The target is the bacterial peroxide-responsive repressor PerR.

Target sequence: MTSRRNTIQKDLVRNTVYEMRRHVTANEVYEFIKEAYPRIGKGTVYRNLDILVEEGALKKVEVPDGPNRFDFTLKNHYHVRCIKCGEVFDVDMDQIPDLLERIHNTHGIEFVDYDISFKGICPKCREKVKEEQHG

Starting binder sequence: MTPKERMQQTAANVQALARLVDSGEAPPDALAILVRYMVRKHRLKEAFKADPTHSKKIRSEVAKLNREFNRKVNRIIELMIEQAEAQ

The two are predicted to dock like this:
């Protein structure tokens, strides 16, 4: 029960940040959740936000003169840009195990995360190239 | 049913769905349904504050949101009853 409740509370916090679709403060997340769960503690919400950042599900955005903000990190969602027209599409794929281990020259940097940006030719542009070759 | 009674019904369904999620017996999409309702309701409240002259349109959108949410809660309850009877 306790470990399932902790998982439910973590999922609640994660879904709230996802649905809000804005860089949100911990207090904003707490106030939204409190409407449905009046007994939820502020510390519980803050702790789960920190856990989600540690897990990579959220990013913490530090603000010099204000409260930290949180944003949803889309795992296994990368992007492809059409090199002909520049249009961007979502790419849904599994993570590549050991990708960071394949870096040969690290310069002593501890790599903590990555993003993948693909390049391709979209269907519209591929059809246009095909028409020009047969035209 | 009066507008006040409809608001009370939706508020009761929010609490009922929240309890089902907390107990761990709700289906996997119940949490997302609850959170999405709460965020959309909040945004309609902010839209009303920002532009009270469109209050009729906003009230219509709130009514639509509440009806859709109540339908989804009723479907969840029906599924849970069916699962309990299958045990």
């Amino acid at each position: 029960m306790t470990s399932r409740r902790n998982t439910i509370q973590k999922d609640l916090v994660r879904n709230t940040v996802y649905e809000m679709r804005r860089h949100v403060t911990a207090n904003e997340v707490y106030e939204f959740i409190k409407e449905a769960y009046p007994r939820i503690g502020k510390g519980t919400v803050y702790r789960n936000l920190d856990i989600l950042v540690e897990e990579g599900a959220l990013k913490k955005v530090e603000v010099p003169d204000g409260p930290n903000r949180f944003d949803f990190t889309l795992k296994n969602h990368y992007h492809v840009r059409c090199i002909k027209c520049g249009e961007v599409f979502d790419v849904d794929m599994d993570q590549i195990p050991d990708l960071l281990e394949r870096i040969h020259n690290t310069h002593g940097i501890e790599f903590v995360d990555y993003d993948i940006s693909f390049k391709g030719i979209c269907p519209k542009c591929r059809e246009k190239v095909k028409e020009e070759q047969h035209g | 049913m009066t507008p006040k009674e409809r608001m009370q019904q939706t508020a009761a369904n929010v609490q009922a769905l929240a309890r089902l999620v907390d107990s761990g017996e709700a289906p996997p999409d119940a949490l997302a349904i609850l959170v999405r309702y709460m965020v959309r309701k909040h945004r309609l409240k902010e839209a009303f504050k920002a532009d009270p002259t469109h209050s009729k349109k906003i009230r219509s959108e709130v009514a639509k949101l509440n009806r859709e949410f109540n339908r989804k809660v009723n479907r969840i309850i029906e599924l849970m009853i069916e699962q309990a009877e299958a045990q």

Every structure and every effect on binding described here is predicted by computation, not measured.

## Variant 1: L31K, R36T

Both substitutions lie in binder helix 2. Leu31 rests against Asp11, Leu12 and Asn15 of the target, and Arg36 forms a salt bridge with target Glu19. Predicted binding is reduced, and the starting design remains the template. The variant has no reliable placement on the target. Putting a charge beside target Leu12 and removing the partner of Glu19 could each contribute.

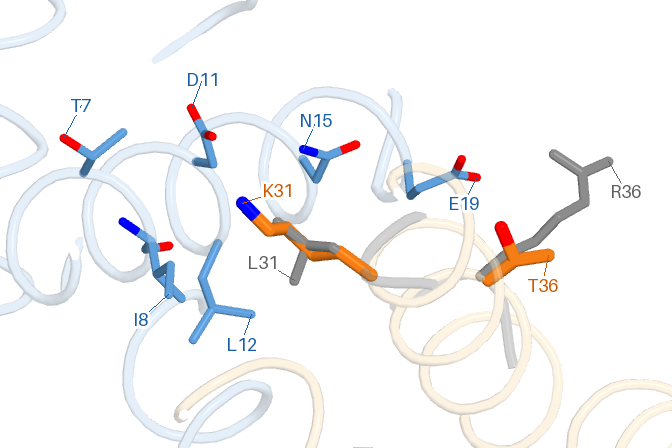
L31K and R36T near target Asp11, Leu12, Asn15 and Glu19, overlaid on the earlier pose, with old side chains gray, new ones orange and target residues blue. In every panel, a dashed line is a polar contact in that particular model; the text counts only contacts that most of the models share.

## Variant 2: A18V, M80L

Ala18, in binder helix 1, touches target Ala36 and Tyr37, and its backbone hydrogen-bonds to Tyr37. Met80, in helix 3, has no consistent target contact. The variant comes out ahead in the prediction and becomes the template. Val18 keeps only the side-by-side contact with Tyr37, and Leu80 stays off the target. Binder Leu31 and Met38 lose touch with target Asn15 and Glu35, respectively. These contacts do not explain the gain.

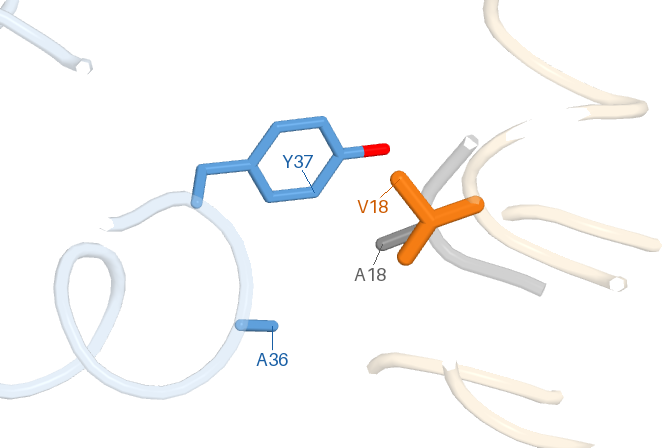
A18V beside target Ala36 and Tyr37.

## Variant 3: S23A, G24I, A47R

Binder Ser23, in helix 1, and Gly24, in the following loop, only graze target Arg4, while Ala47 in helix 2 has no regular partner. Predicted binding is much stronger, and all three substitutions are carried forward. None of the new side chains holds a steady target contact in this model, but the binder shifts. Its Val18 leaves target Tyr37, while target Glu35 gains a salt bridge from Lys41, a hydrogen bond from Asn66 and contact with Asn70. The new seating probably accounts for the gain, though no single substitution can be credited.

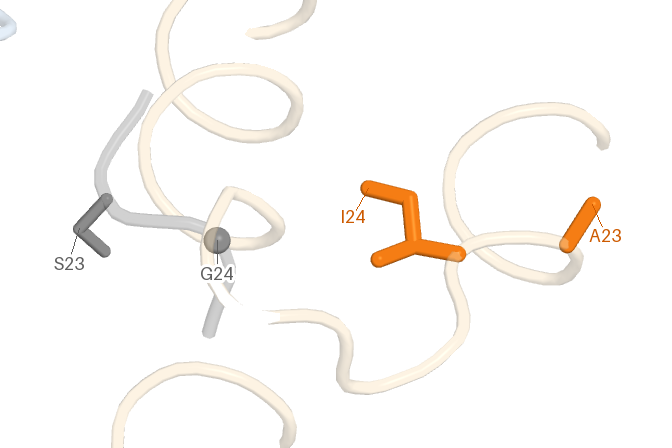
S23A and G24I, with the old binder overlaid on the new pose and no target residue close enough to draw.

## Variant 4: L31M, A32N, N70Y

In binder helix 2, Leu31 contacts target Asp11 and Leu12, and Ala32 brushes target Asn15 and Glu19. Asn70, in helix 3, lies against target Glu35 and Ala36. This variant falls far behind the template in the prediction. Asn32 gains a hydrogen bond to Asn15 and binder Met38 reaches Ala36, but Met31 retains only Leu12 and Tyr70 has no lasting contact. Binder Lys41 and Asn66 release Glu35, and Ile77 leaves Leu12. The losses, particularly around Glu35, appear to outweigh the new hydrogen bond.

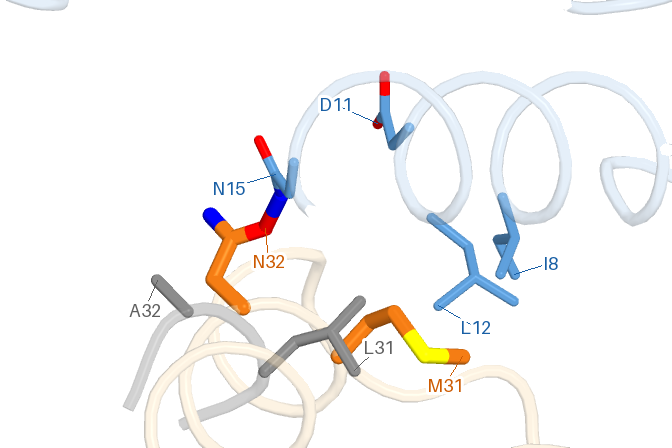
L31M and A32N with target Ile8, Asp11, Leu12 and Asn15.

## Variant 5: R43L

Arg43, in binder helix 2, hydrogen-bonds to the backbone of target Met20. With leucine in its place, the binder is far less likely to bind, by the model, and no dependable complex emerges. A leucine side chain cannot donate a hydrogen bond, so this lone substitution suggests that arginine's long reach and polar tip matter here.

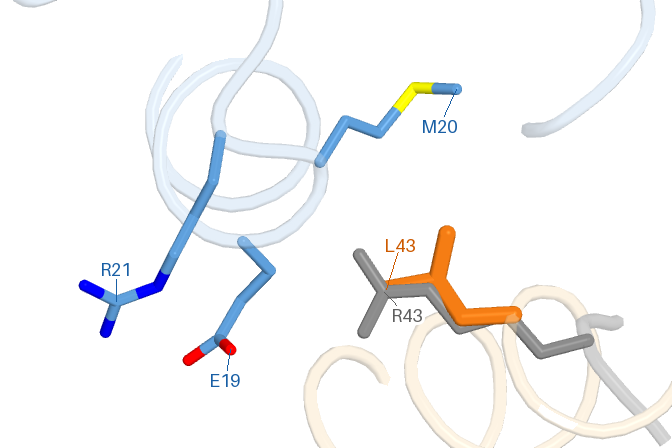
R43L beside target Glu19, Met20 and Arg21.

## Variant 6: L31H, V39I, A84P

Binder Leu31 meets target Asp11 and Leu12, Val39 sits against target Glu19 and Phe32, and Ala84, near the end of helix 3, touches target Arg4 and Ile8. Predicted binding is sharply reduced. The model cannot place the variant with confidence. Histidine is more polar than leucine, isoleucine may crowd the space valine fills, and proline tends to disrupt helices, so any of the three could be responsible.

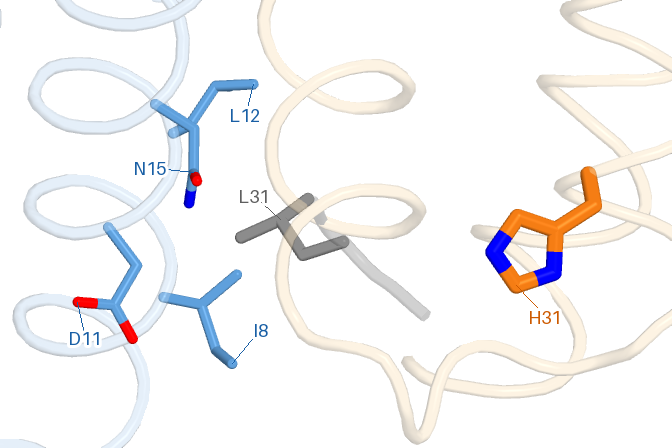
L31H near target Ile8, Asp11, Leu12 and Asn15, with the variant overlaid on the earlier pose.

## Variant 7: M38L, V39T, R43E

All three sites are in binder helix 2. Met38 contacts target Phe32, Val39 contacts Glu19 and Phe32, and Arg43 bonds to the Met20 backbone. The variant comes out well behind in the prediction, with its position on the target unresolved. Glutamate, like leucine before it, cannot replace arginine as a hydrogen-bond donor. Threonine also brings a hydroxyl toward the Phe32 ring, which may add to the cost.

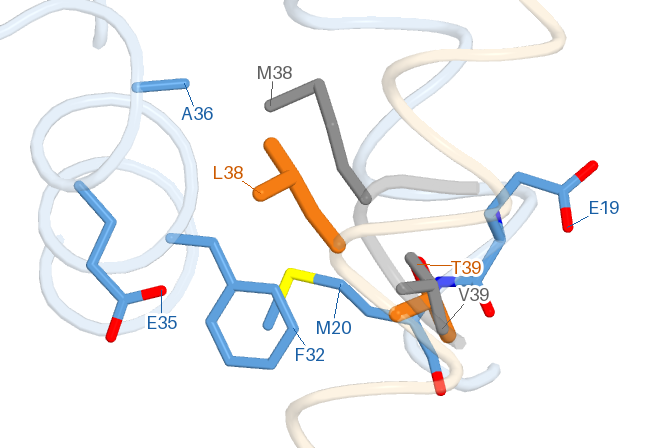
V39T and M38L with target Glu19, Met20, Phe32, Glu35 and Ala36.

## Variant 8: M38L, N70V

Binder Met38 leans on target Phe32, and Asn70 adjoins target Glu35 and Ala36. Predicted binding is much weaker, and no trustworthy arrangement of the chains is found. Branched leucine may fit the aromatic ring less well than flexible methionine, while valine puts a nonpolar, poorer helix former next to acidic Glu35. The two effects cannot be separated.

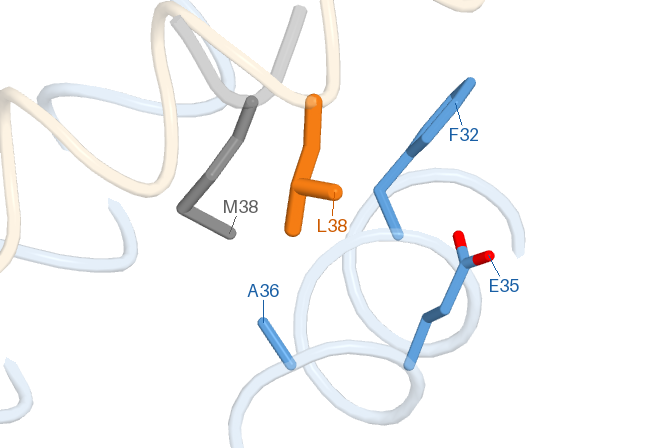
M38L near target Phe32, Glu35 and Ala36.

## Variant 9: H42Y

His42, in binder helix 2, lies against target Phe32. Replacing it with tyrosine leaves predicted binding essentially unchanged, and the template is retained. Tyr42 keeps the Phe32 contact and extends to target Met20, while binder Glu78 loses contact with target Arg39. The site seems to have room for a larger ring without any net benefit.

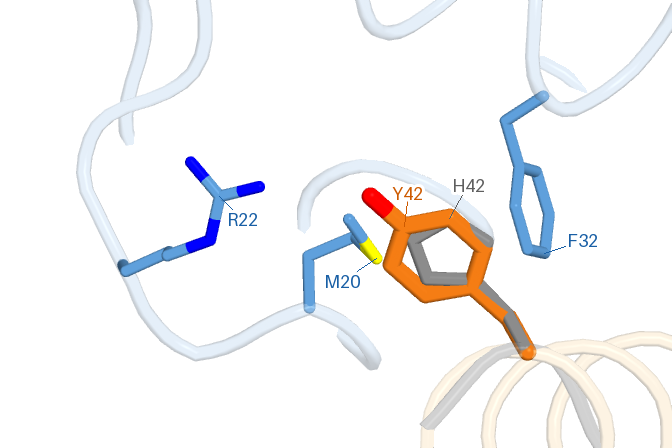
H42Y with target Met20, Arg22 and Phe32, the old binder overlaid on the new pose.

## Variant 10: H42R, I58T, L80M

In the template, His42 touches target Phe32. In binder helix 3, Ile58 has no persistent target contact, and Leu80 now reaches target Ile8. The variant comes out about level in the prediction and is not adopted. Arg42 stays against Phe32 and adds a salt bridge to target Glu35, but binder Asn66 loses its hydrogen bond to that glutamate. Met80 preserves the Ile8 contact, and Thr58 remains off the interface. One polar interaction with Glu35 may simply be traded for another.

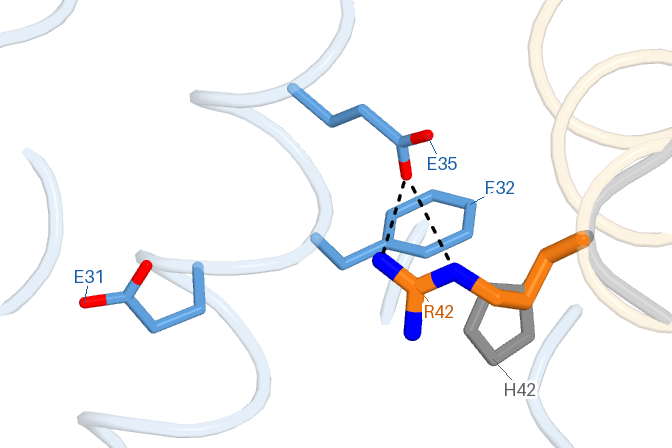
H42R with target Glu31, Phe32 and Glu35, the old binder overlaid on the new pose.

## Variant 11: K41F

Lys41, in binder helix 2, forms a salt bridge with target Glu35. Phenylalanine here makes binding far less likely, by the model, and leaves the docking uncertain. A bulky neutral ring cannot pair with the carboxylate. Since nothing else is substituted, the result supports a role for the positive charge, although crowding could also contribute.

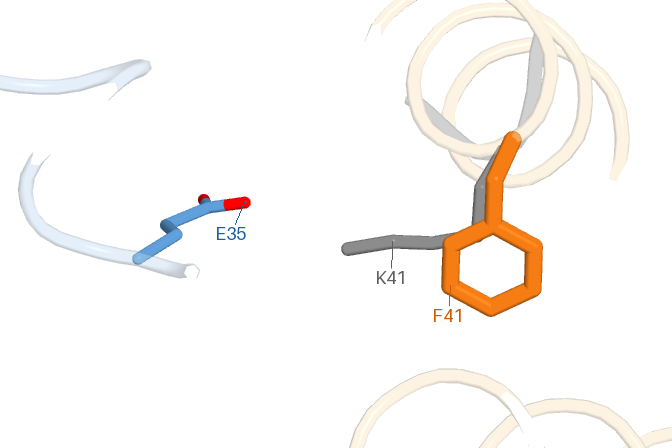
K41F beside target Glu35.

## Variant 12: L31R, N66Y, I77Y

Binder Leu31 contacts target Asp11 and Leu12. In helix 3, Asn66 hydrogen-bonds to target Glu35, and Ile77 nestles against target Leu12 and Tyr37. Predicted binding drops steeply, and the model settles on no clear binding mode. Although arginine could in principle pair with Asp11, both nonpolar neighbors of Leu12 become larger and more polar, and Glu35 loses a compact amide partner. Poor fit at any of these sites is plausible.

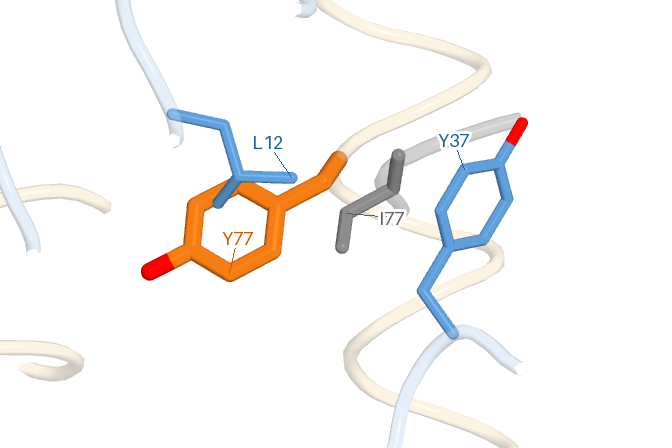
I77Y near target Leu12 and Tyr37, with the variant overlaid on the earlier pose.

## Variant 13: V35D, R43Q

Val35, in binder helix 2, rests on target Asn15 and Glu19, and Arg43 bonds to the backbone of target Met20. The prediction puts this variant far behind, with no well-defined complex. Aspartate probably repels Glu19. Glutamine can donate a hydrogen bond but is shorter than arginine and uncharged, so it may be an inadequate replacement.

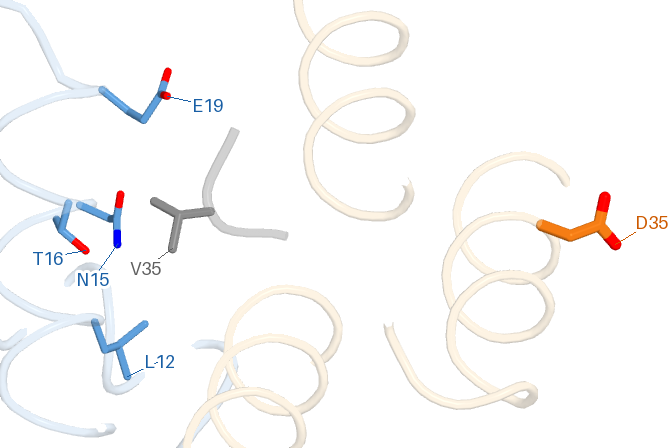
V35D near target Leu12, Asn15, Thr16 and Glu19, with the variant overlaid on the earlier pose.

## Variant 14: N70K, N74S, I77P

These substitutions run along binder helix 3. Asn70 contacts target Glu35 and Ala36, Asn74 skims target Ala36, Tyr37 and Pro38, and Ile77 meets target Leu12 and Tyr37. Predicted binding is greatly reduced, and the binder's placement is unreliable. A proline within the helix is a likely cause, since it breaks backbone hydrogen bonding and removes the isoleucine side chain. The other two substitutions cannot be judged separately.

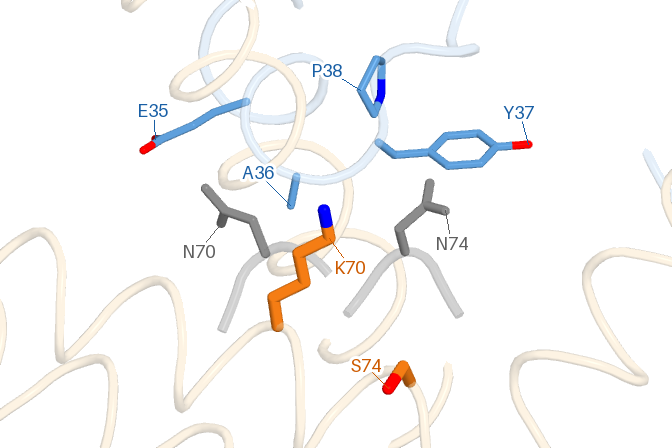
N70K and N74S near target Glu35, Ala36, Tyr37 and Pro38, with the variant overlaid on the earlier pose.

## Variant 15: L31M, V35A

Binder Leu31 and Val35 lie one turn apart, the first against target Asp11 and Leu12, the second against Asn15 and Glu19. By the model, the variant is much less likely to bind, and it yields no convincing docked structure. Both replacements are nonpolar, which suggests that shape matters too: alanine may leave a gap, and methionine lacks leucine's branching.

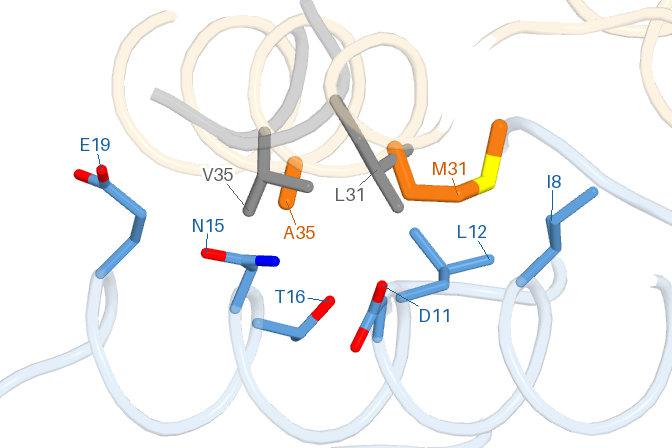
L31M and V35A with target Ile8, Asp11, Leu12, Asn15, Thr16 and Glu19.

## Variant 16: T10I

Thr10, in binder helix 1, makes no sustained contact with the target. With isoleucine there, predicted binding is improved, and the variant becomes the template. Ile10 also stays off the target, so direct contacts do not explain the result. Better packing or helix stability within the binder is one possibility.

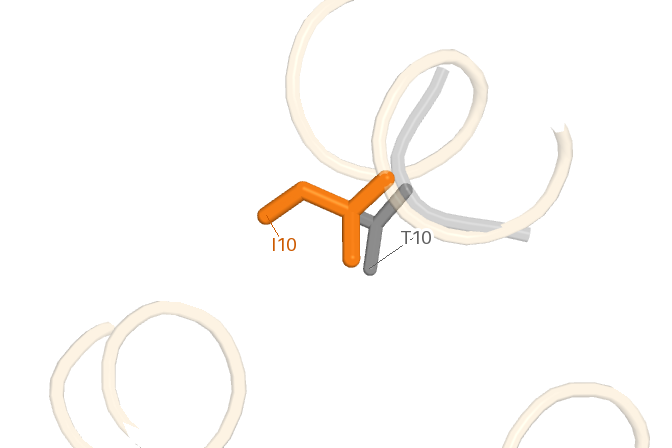
T10I, with the old binder overlaid on the new pose and no target residue close enough to draw.

## Final design and target preferences

The best design overall is variant 16, which carries T10I, A18V, S23A, G24I, A47R and M80L. Its predicted binding is much stronger than that of the starting design, and its interface is modelled with confidence.

Final binder sequence: MTPKERMQQIAANVQALVRLVDAIEAPPDALAILVRYMVRKHRLKERFKADPTHSKKIRSEVAKLNREFNRKVNRIIELLIEQAEAQ

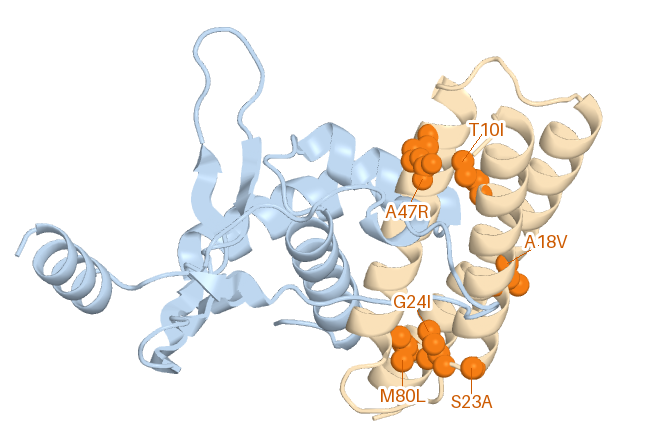
The final complex, with the target pale blue, the binder pale orange and side chains that differ from the start as orange spheres.

The predictions favor an interface carried by binder helices 2 and 3, with closely fitting nonpolar side chains. Leu31 and Ile77 meet target Leu12, Val35 lies along target Asn15, Thr16 and Glu19, and Met38 and Val39 cover target Phe32. Ile77 and Ile81 contact target Tyr37, and Ile81 and Ala84 contact target Ile8. The evidence for keeping these residues comes from their contacts and, for some, from combined substitutions. Position 42 is more tolerant, accepting histidine, tyrosine or arginine against Phe32.

The predictions also favor complementary polar partners. Single substitutions support binder Lys41 opposite target Glu35 and Arg43 at the target Met20 backbone. Binder Lys45, Asn66 and Asn70 also surround Glu35. In the final model, binder Arg36 and Arg47 pair with target Glu19 and Asp98, and binder Glu78 and Glu85 with target Arg39 and Arg5.

The modelled results argue against replacing Lys41 or Arg43 with nonpolar residues and, less directly, against acid near target Glu19, proline in helix 3 and reshaping the nonpolar contacts. Every predicted gain leaves these central residues intact and comes from substitutions at the edge of the interface or away from it.